Substitutions in a minibinder against a Geovibrionaceae PAS fold-4 protein

A methionine on one of the target's helices lay among aromatic side chains from both main helices of the binder. The target was a PAS fold-4 domain-containing protein from Geovibrionaceae, possibly a single domain of it, and the binder was a 73-residue minibinder. All structures and outcomes here came from prediction, and none from laboratory measurement.

Target sequence: MENKNTKTEEQVLEAFHMMWDEYPSPVMLLSRRHDIITVNKAANTMGIPKGIKCHELTPGVSHAKYCRAAEALKTKTATRAVCKLETTEQVIDSYWIPVHEGGGYLLHFGNDITEYADDSLFA

Starting binder: MSESELLLRREEEEERNLIDVFENFYLQAQRLERRDGGGSSPRTRHFERNMRRAYRQFSENLARRRRRRRRRH

Modelled complex:
Amino acid sequence: MENKNTKTEEQVLEAFHMMWDEYPSPVMLLSRRHDIITVNKAANTMGIPKGIKCHELTPGVSHAKYCRAAEALKTKTATRAVCKLETTEQVIDSYWIPVHEGGGYLLHFGNDITEYADDSLFA
Amino acid sequence: MSESELLLRREEEEERNLIDVFENFYLQAQRLERRDGGGSSPRTRHFERNMRRAYRQFSENLARRRRRRRRRH
Repeated sequence: MENKNTKTEEQVLEAFHMMWDEYPSPVMLLSRRHDIITVNKAANTMGIPKGIKCHELTPGVSHAKYCRAAEALKTKTATRAVCKLETTEQVIDSYWIPVHEGGGYLLHFGNDITEYADDSLFA
Repeated sequence: MSESELLLRREEEEERNLIDVFENFYLQAQRLERRDGGGSSPRTRHFERNMRRAYRQFSENLARRRRRRRRRH
């Protein structure tokens, strides 16, 4: 264990819901193994389930290879990527934010920026 | 140390831990925007609006949590 000042899951869950529950877009808290631990109200309303892997939300697409979640966990540093979803043509500005000194928990959220998108976002 | 002092100390530690997790989320997102963002671009303004909403939500929830604690005493 590299870090003995680890936040508990309970602490992370409480802060997550205090910050994100009323956020207008889906937000998820992931484990280091990419399990969806909890979601905000917007994600819950959209039917995003807890207790499954994040990549299982879109079966047949390997999101883990294109997402920056593994990098964020490995480096313990937040990552960001702008992704164009082939099936919906949405442009999503995605963030993965690890909890410092804590257990491999990862905040994941995205903002739909399709209205603002141009080719320079994909450089 | 009295039971009252131990309870107060525990509640203060819990509040500090919540703030630490909040600051981690907020500061890391801001750092990414400064590194990768386009200043006053529509994308950056969208990000800033959403983050202000998240900040406000946390602040309101923290204030509510503090009020509940005071009513118990």

That methionine, M19, belonged to a hydrophobic patch with target A15, M18 and W20. The site continued across strands bearing R80, Y95 and I97, with loops at its edges.

Trial 1. The A29G variant's predicted affinity sank below that of the starting design. A29, in the binder's first helix, had grazed target Y95 and I97, whereas glycine grazed only I97. Losing the methyl group may have loosened this packing and made the helix more flexible.

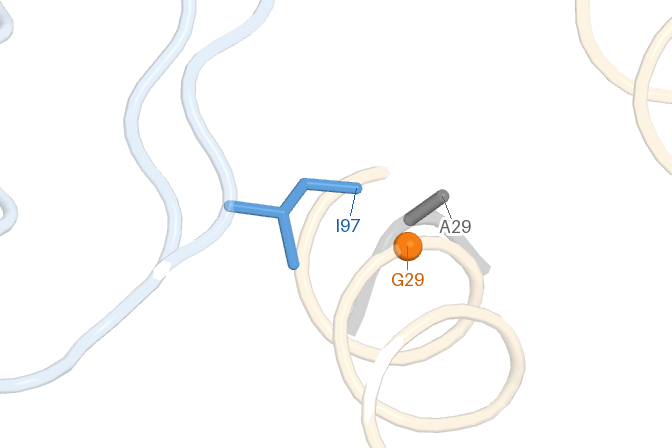
A29G beside target I97, with the old side chain gray, the new one orange and target residues blue. Throughout, dashed lines are the polar contacts of just the one model drawn; the text goes by what most predictions agree on, which may be fewer bonds.

Trial 2. With E13Q, modelled binding moved upward. This first-helix glutamate had made no steady target contact, and glutamine only brushed target N5. The contacts did not explain the gain, although removing a negative charge from an acidic stretch may have helped. E13Q was carried forward in the running best.

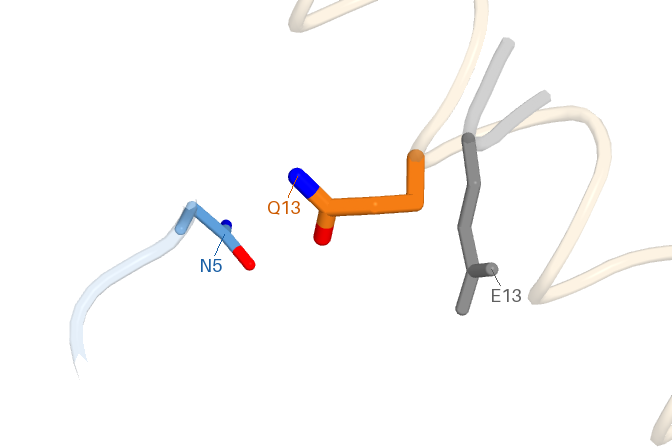
E13Q near target N5.

Trial 3. The prediction for N50V was a large loss of binding. N50, in the binder's second helix, had rested against target Y23, and valine added W20 and F109. Elsewhere, binder N24 and Q28 gained hydrogen bonds to the target backbone, but the salt bridge from binder E33 to target R80 disappeared, as did some first-helix packing. A branched, nonpolar side chain may have shifted how the helices sat.

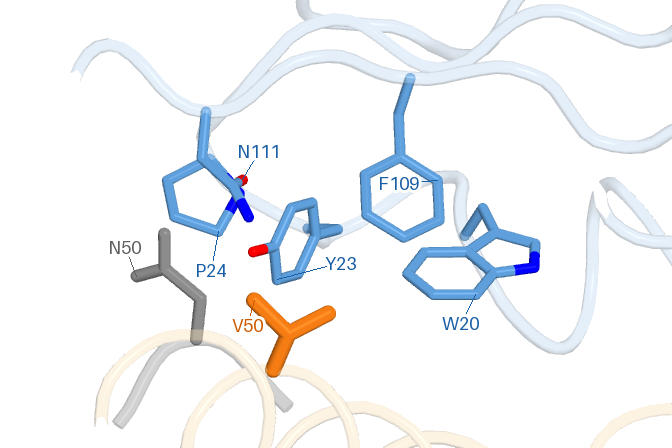
N50V among target W20, Y23, P24, F109 and N111.

Trial 4. The computed effect of N61W on binding was strongly unfavorable. N61, in the second helix, had lain against target M18 and hydrogen-bonded to its backbone. The variant could not be placed reliably on the target, so its contacts were unknown. A bulky indole was probably a poor substitute for the small amide.

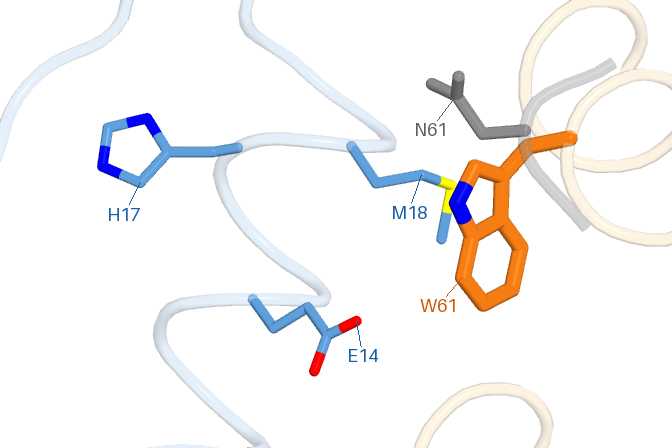
N61W near target E14, H17 and M18.

Trial 5. When F25M+R43L+N50Q was applied, predicted binding went down sharply. Binder F25, in the first helix, had nestled against target M19, W20, V99 and L107. In the second helix, R43 had touched target I113 close to the like-charged R80, and N50 had met Y23. No dependable arrangement emerged for the variant, and this trial could not assign the loss to any one substitution.

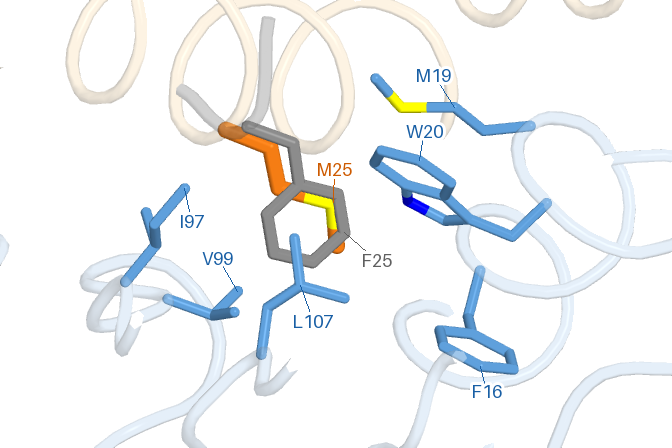
F25M among target F16, M19, W20, I97, V99 and L107.

Trial 6. The Q57W variant's modelled affinity fell far below the running best. Q57, in the second helix, had leaned on target E22. Tryptophan kept that contact, reached M19 and hydrogen-bonded to the backbone of M18. These additions did not account for the loss, though the ring may have been too large for this polar edge.

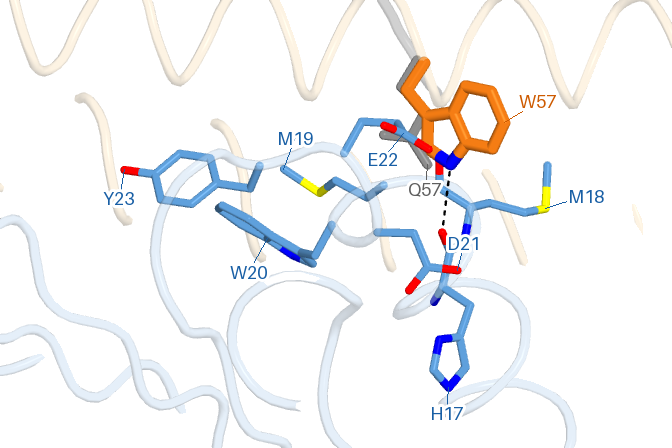
Q57W beside target H17, M18, M19, W20, D21, E22 and Y23.

Trial 7. With F25M alone, computed binding moved upward. Methionine kept the phenylalanine's contacts with target M19, W20, V99 and L107 and added A15. Binder F47 also reached target F109, while binder N24 lost its hydrogen bond to the backbone of target P98. A flexible hydrophobic chain probably fitted this patch better than a rigid ring, a benefit presumably overwhelmed by the accompanying substitutions in trial 5. F25M joined the running best.

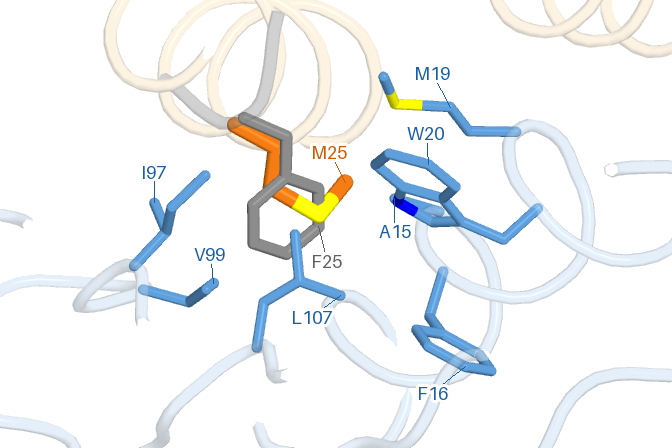
F25M among target A15, F16, M19, W20, I97, V99 and L107.

Trial 8. The prediction for L18F was a large loss of binding. Binder L18, in the first helix, had fitted against target Q11, E14, A15 and M18. Phenylalanine lost A15, and nearby binder V21 lost target V12. The ring may have been too broad to settle against the target helix as leucine had.

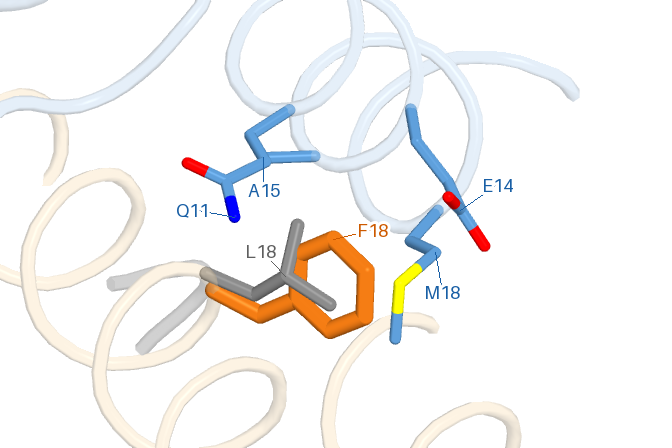
L18F against target Q11, E14, A15 and M18.

Trial 9. The modelled effect of F58W on binding was unfavorable. F58, in the second helix, had covered target M18 and M19, with a main-chain hydrogen bond to M18. Tryptophan preserved these and reached A15, but binder L18 lost its hold on target M18. The larger ring may have gained surface at its neighbor's expense.

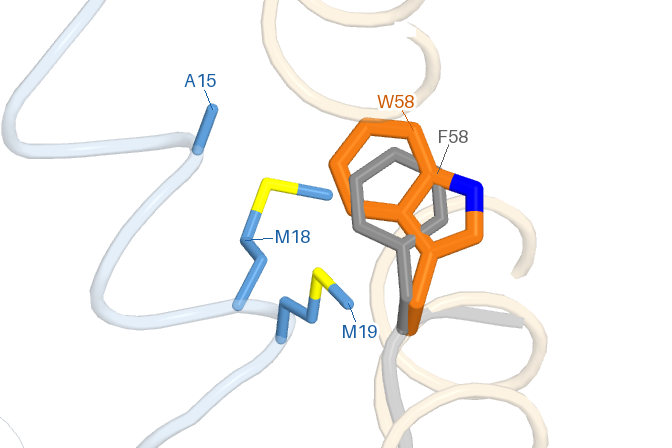
F58W against target A15, M18 and M19.

Trial 10. When R49K was applied, predicted binding stayed about flat. Neither side chain at this second-helix position contacted the target steadily, and the positive charge was conserved, so the interface probably had little to register. The running best kept R49.

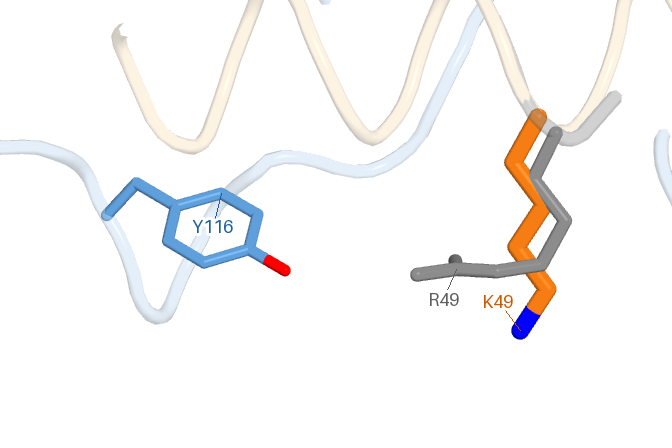
R49K with target Y116.

Trial 11. The E3P+V21I+N24T variant's predicted affinity rose above the running best. All lay in the first helix, where position 3 made no steady target contact before or after. I21 kept valine's contacts with target K7, V12 and A15 and added Q11 and E101. N24 had only skimmed target P98, V99 and H100, whereas T24 settled against V99, H100 and E101 and hydrogen-bonded to E101. Binder M25 traded target V99 for F16, and binder L18 lost target M18. A closer fit around the E101 loop was a plausible cause, but no substitution was tested alone. The whole set was carried forward.

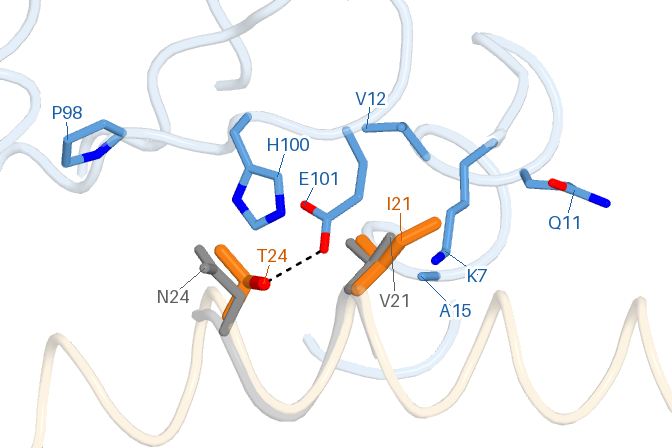
V21I+N24T among target K7, Q11, V12, A15, P98, H100 and E101.

Trial 12. With L32Q, modelled binding moved steeply downward. L32, in the first helix, had lain across target A78, T79, R80 and Y95, and the variant yielded no trustworthy complex. Leucine probably supplied nonpolar packing against the strands that a polar amide could not replace.

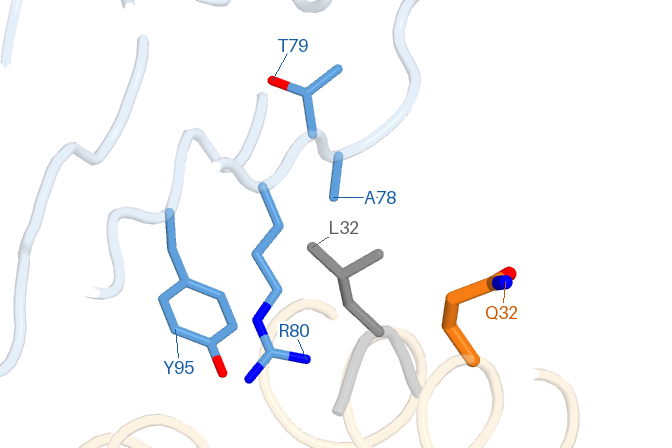
L32Q, laid onto the earlier design's pose, with target A78, T79, R80 and Y95.

Trial 13. The prediction for R43L alone was a loss of binding. Leucine kept the contact with target I113 and removed the like-charge pairing with R80. However, binder T24 lost its packing on target E101, and binder Q28 its hydrogen bond to the P98 backbone. The local contacts offered no clear explanation, though arginine may have suited a surface that also carried target D93. R43L could thus have contributed to the loss in trial 5, while N50Q was never isolated.

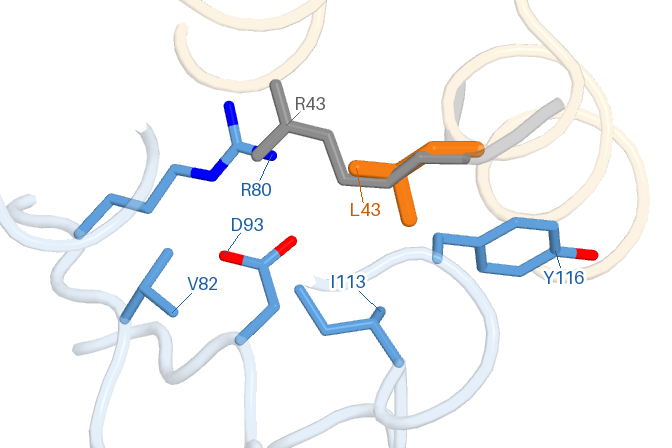
R43L near target R80, V82, D93, I113 and Y116.

Trial 14. The computed effect of F47L on binding was unfavorable. Both side chains at this second-helix position touched target Y95 and F109. Contacts elsewhere were reshuffled: binder R43 gained a salt bridge to target D93, binder E33 lost its bridge to target R80, and binder Q28 switched its backbone partner from target P98 to A78. The smaller leucine probably filled the aromatic patch less well.

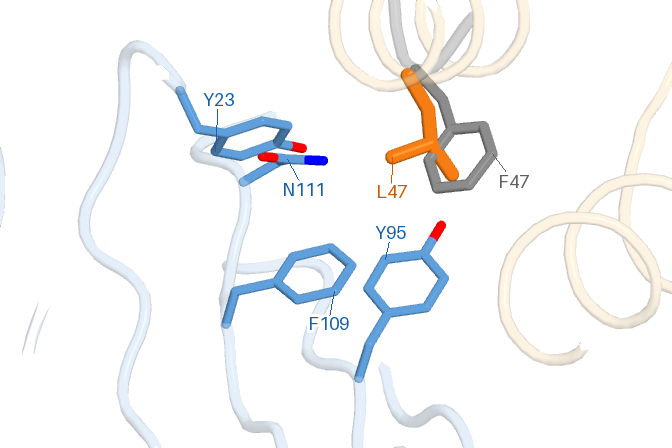
F47L among target Y23, Y95, F109 and N111.

Trial 15. When D36E was applied, predicted binding stayed roughly level. D36, in the first helix, had rested against target R80, which the longer glutamate only grazed. Keeping a negative charge near the arginine may have mattered more than the exact fit. The running best kept D36.

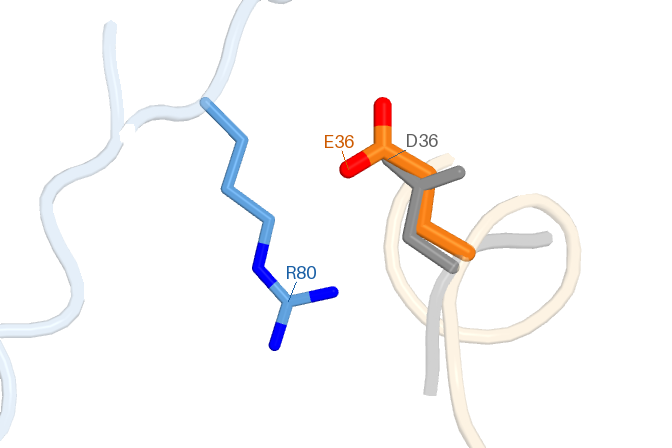
D36E beside target R80.

Trial 16. The H46F variant's modelled affinity dropped far below the running best. H46, in the second helix, had sat against target N111 and Y116. The variant's placement was too uncertain to read contacts from, but the smaller, polar imidazole may have suited these neighbors better than a phenyl ring.

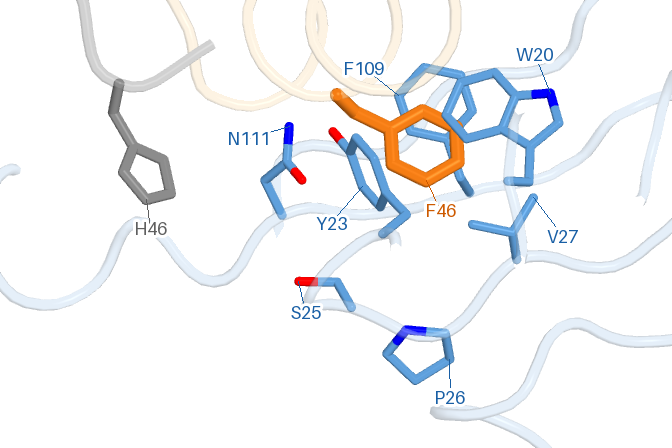
H46F, laid onto the earlier design's pose, with target W20, Y23, S25, P26, V27, F109 and N111.

The best design overall came from trial 11 and carried E3P+E13Q+V21I+N24T+F25M. Its interface was modelled with confidence, and its predicted binding was far better than that of the start.

Final binder: MSPSELLLRREEQEERNLIDIFETMYLQAQRLERRDGGGSSPRTRHFERNMRRAYRQFSENLARRRRRRRRRH

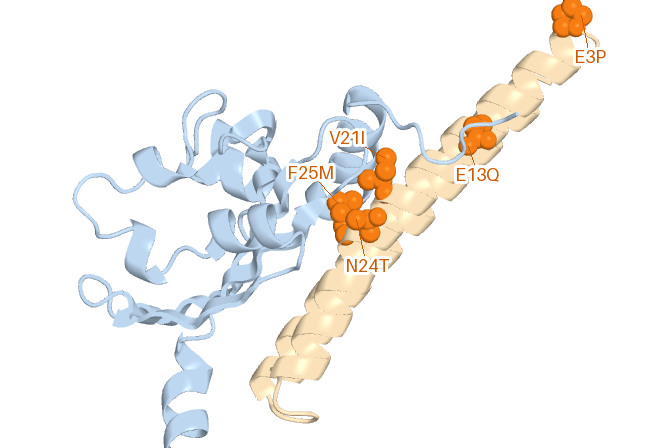
The final complex, with the target pale blue, the binder pale orange and side chains that differ from the start as orange spheres.

The predictions favored a binder that covered the target's helical patch with hydrophobic side chains of matched size: leucine at binder position 18, methionine at 25 and phenylalanine at 58. Against the target's strands, they favored leucine at 32 and phenylalanine at 47, with alanine rather than glycine at 29. Isoleucine at 21 and threonine at 24 met the target's E101 loop, though they were supported only as a set with P3.

Around this core, the predictions favored polar side chains at binder Q13, R43, H46, N50, Q57 and N61, while positions 36 and 49 tolerated conservative exchanges. The final model also paired binder D20, E33 and R65 with target K7, R80 and E14, respectively, though those binder positions were never varied. The substitutions to avoid, by these predictions, were larger rings at 18, 46, 57, 58 and 61, an amide at 32, leucine at 43 or 47, and valine at 50.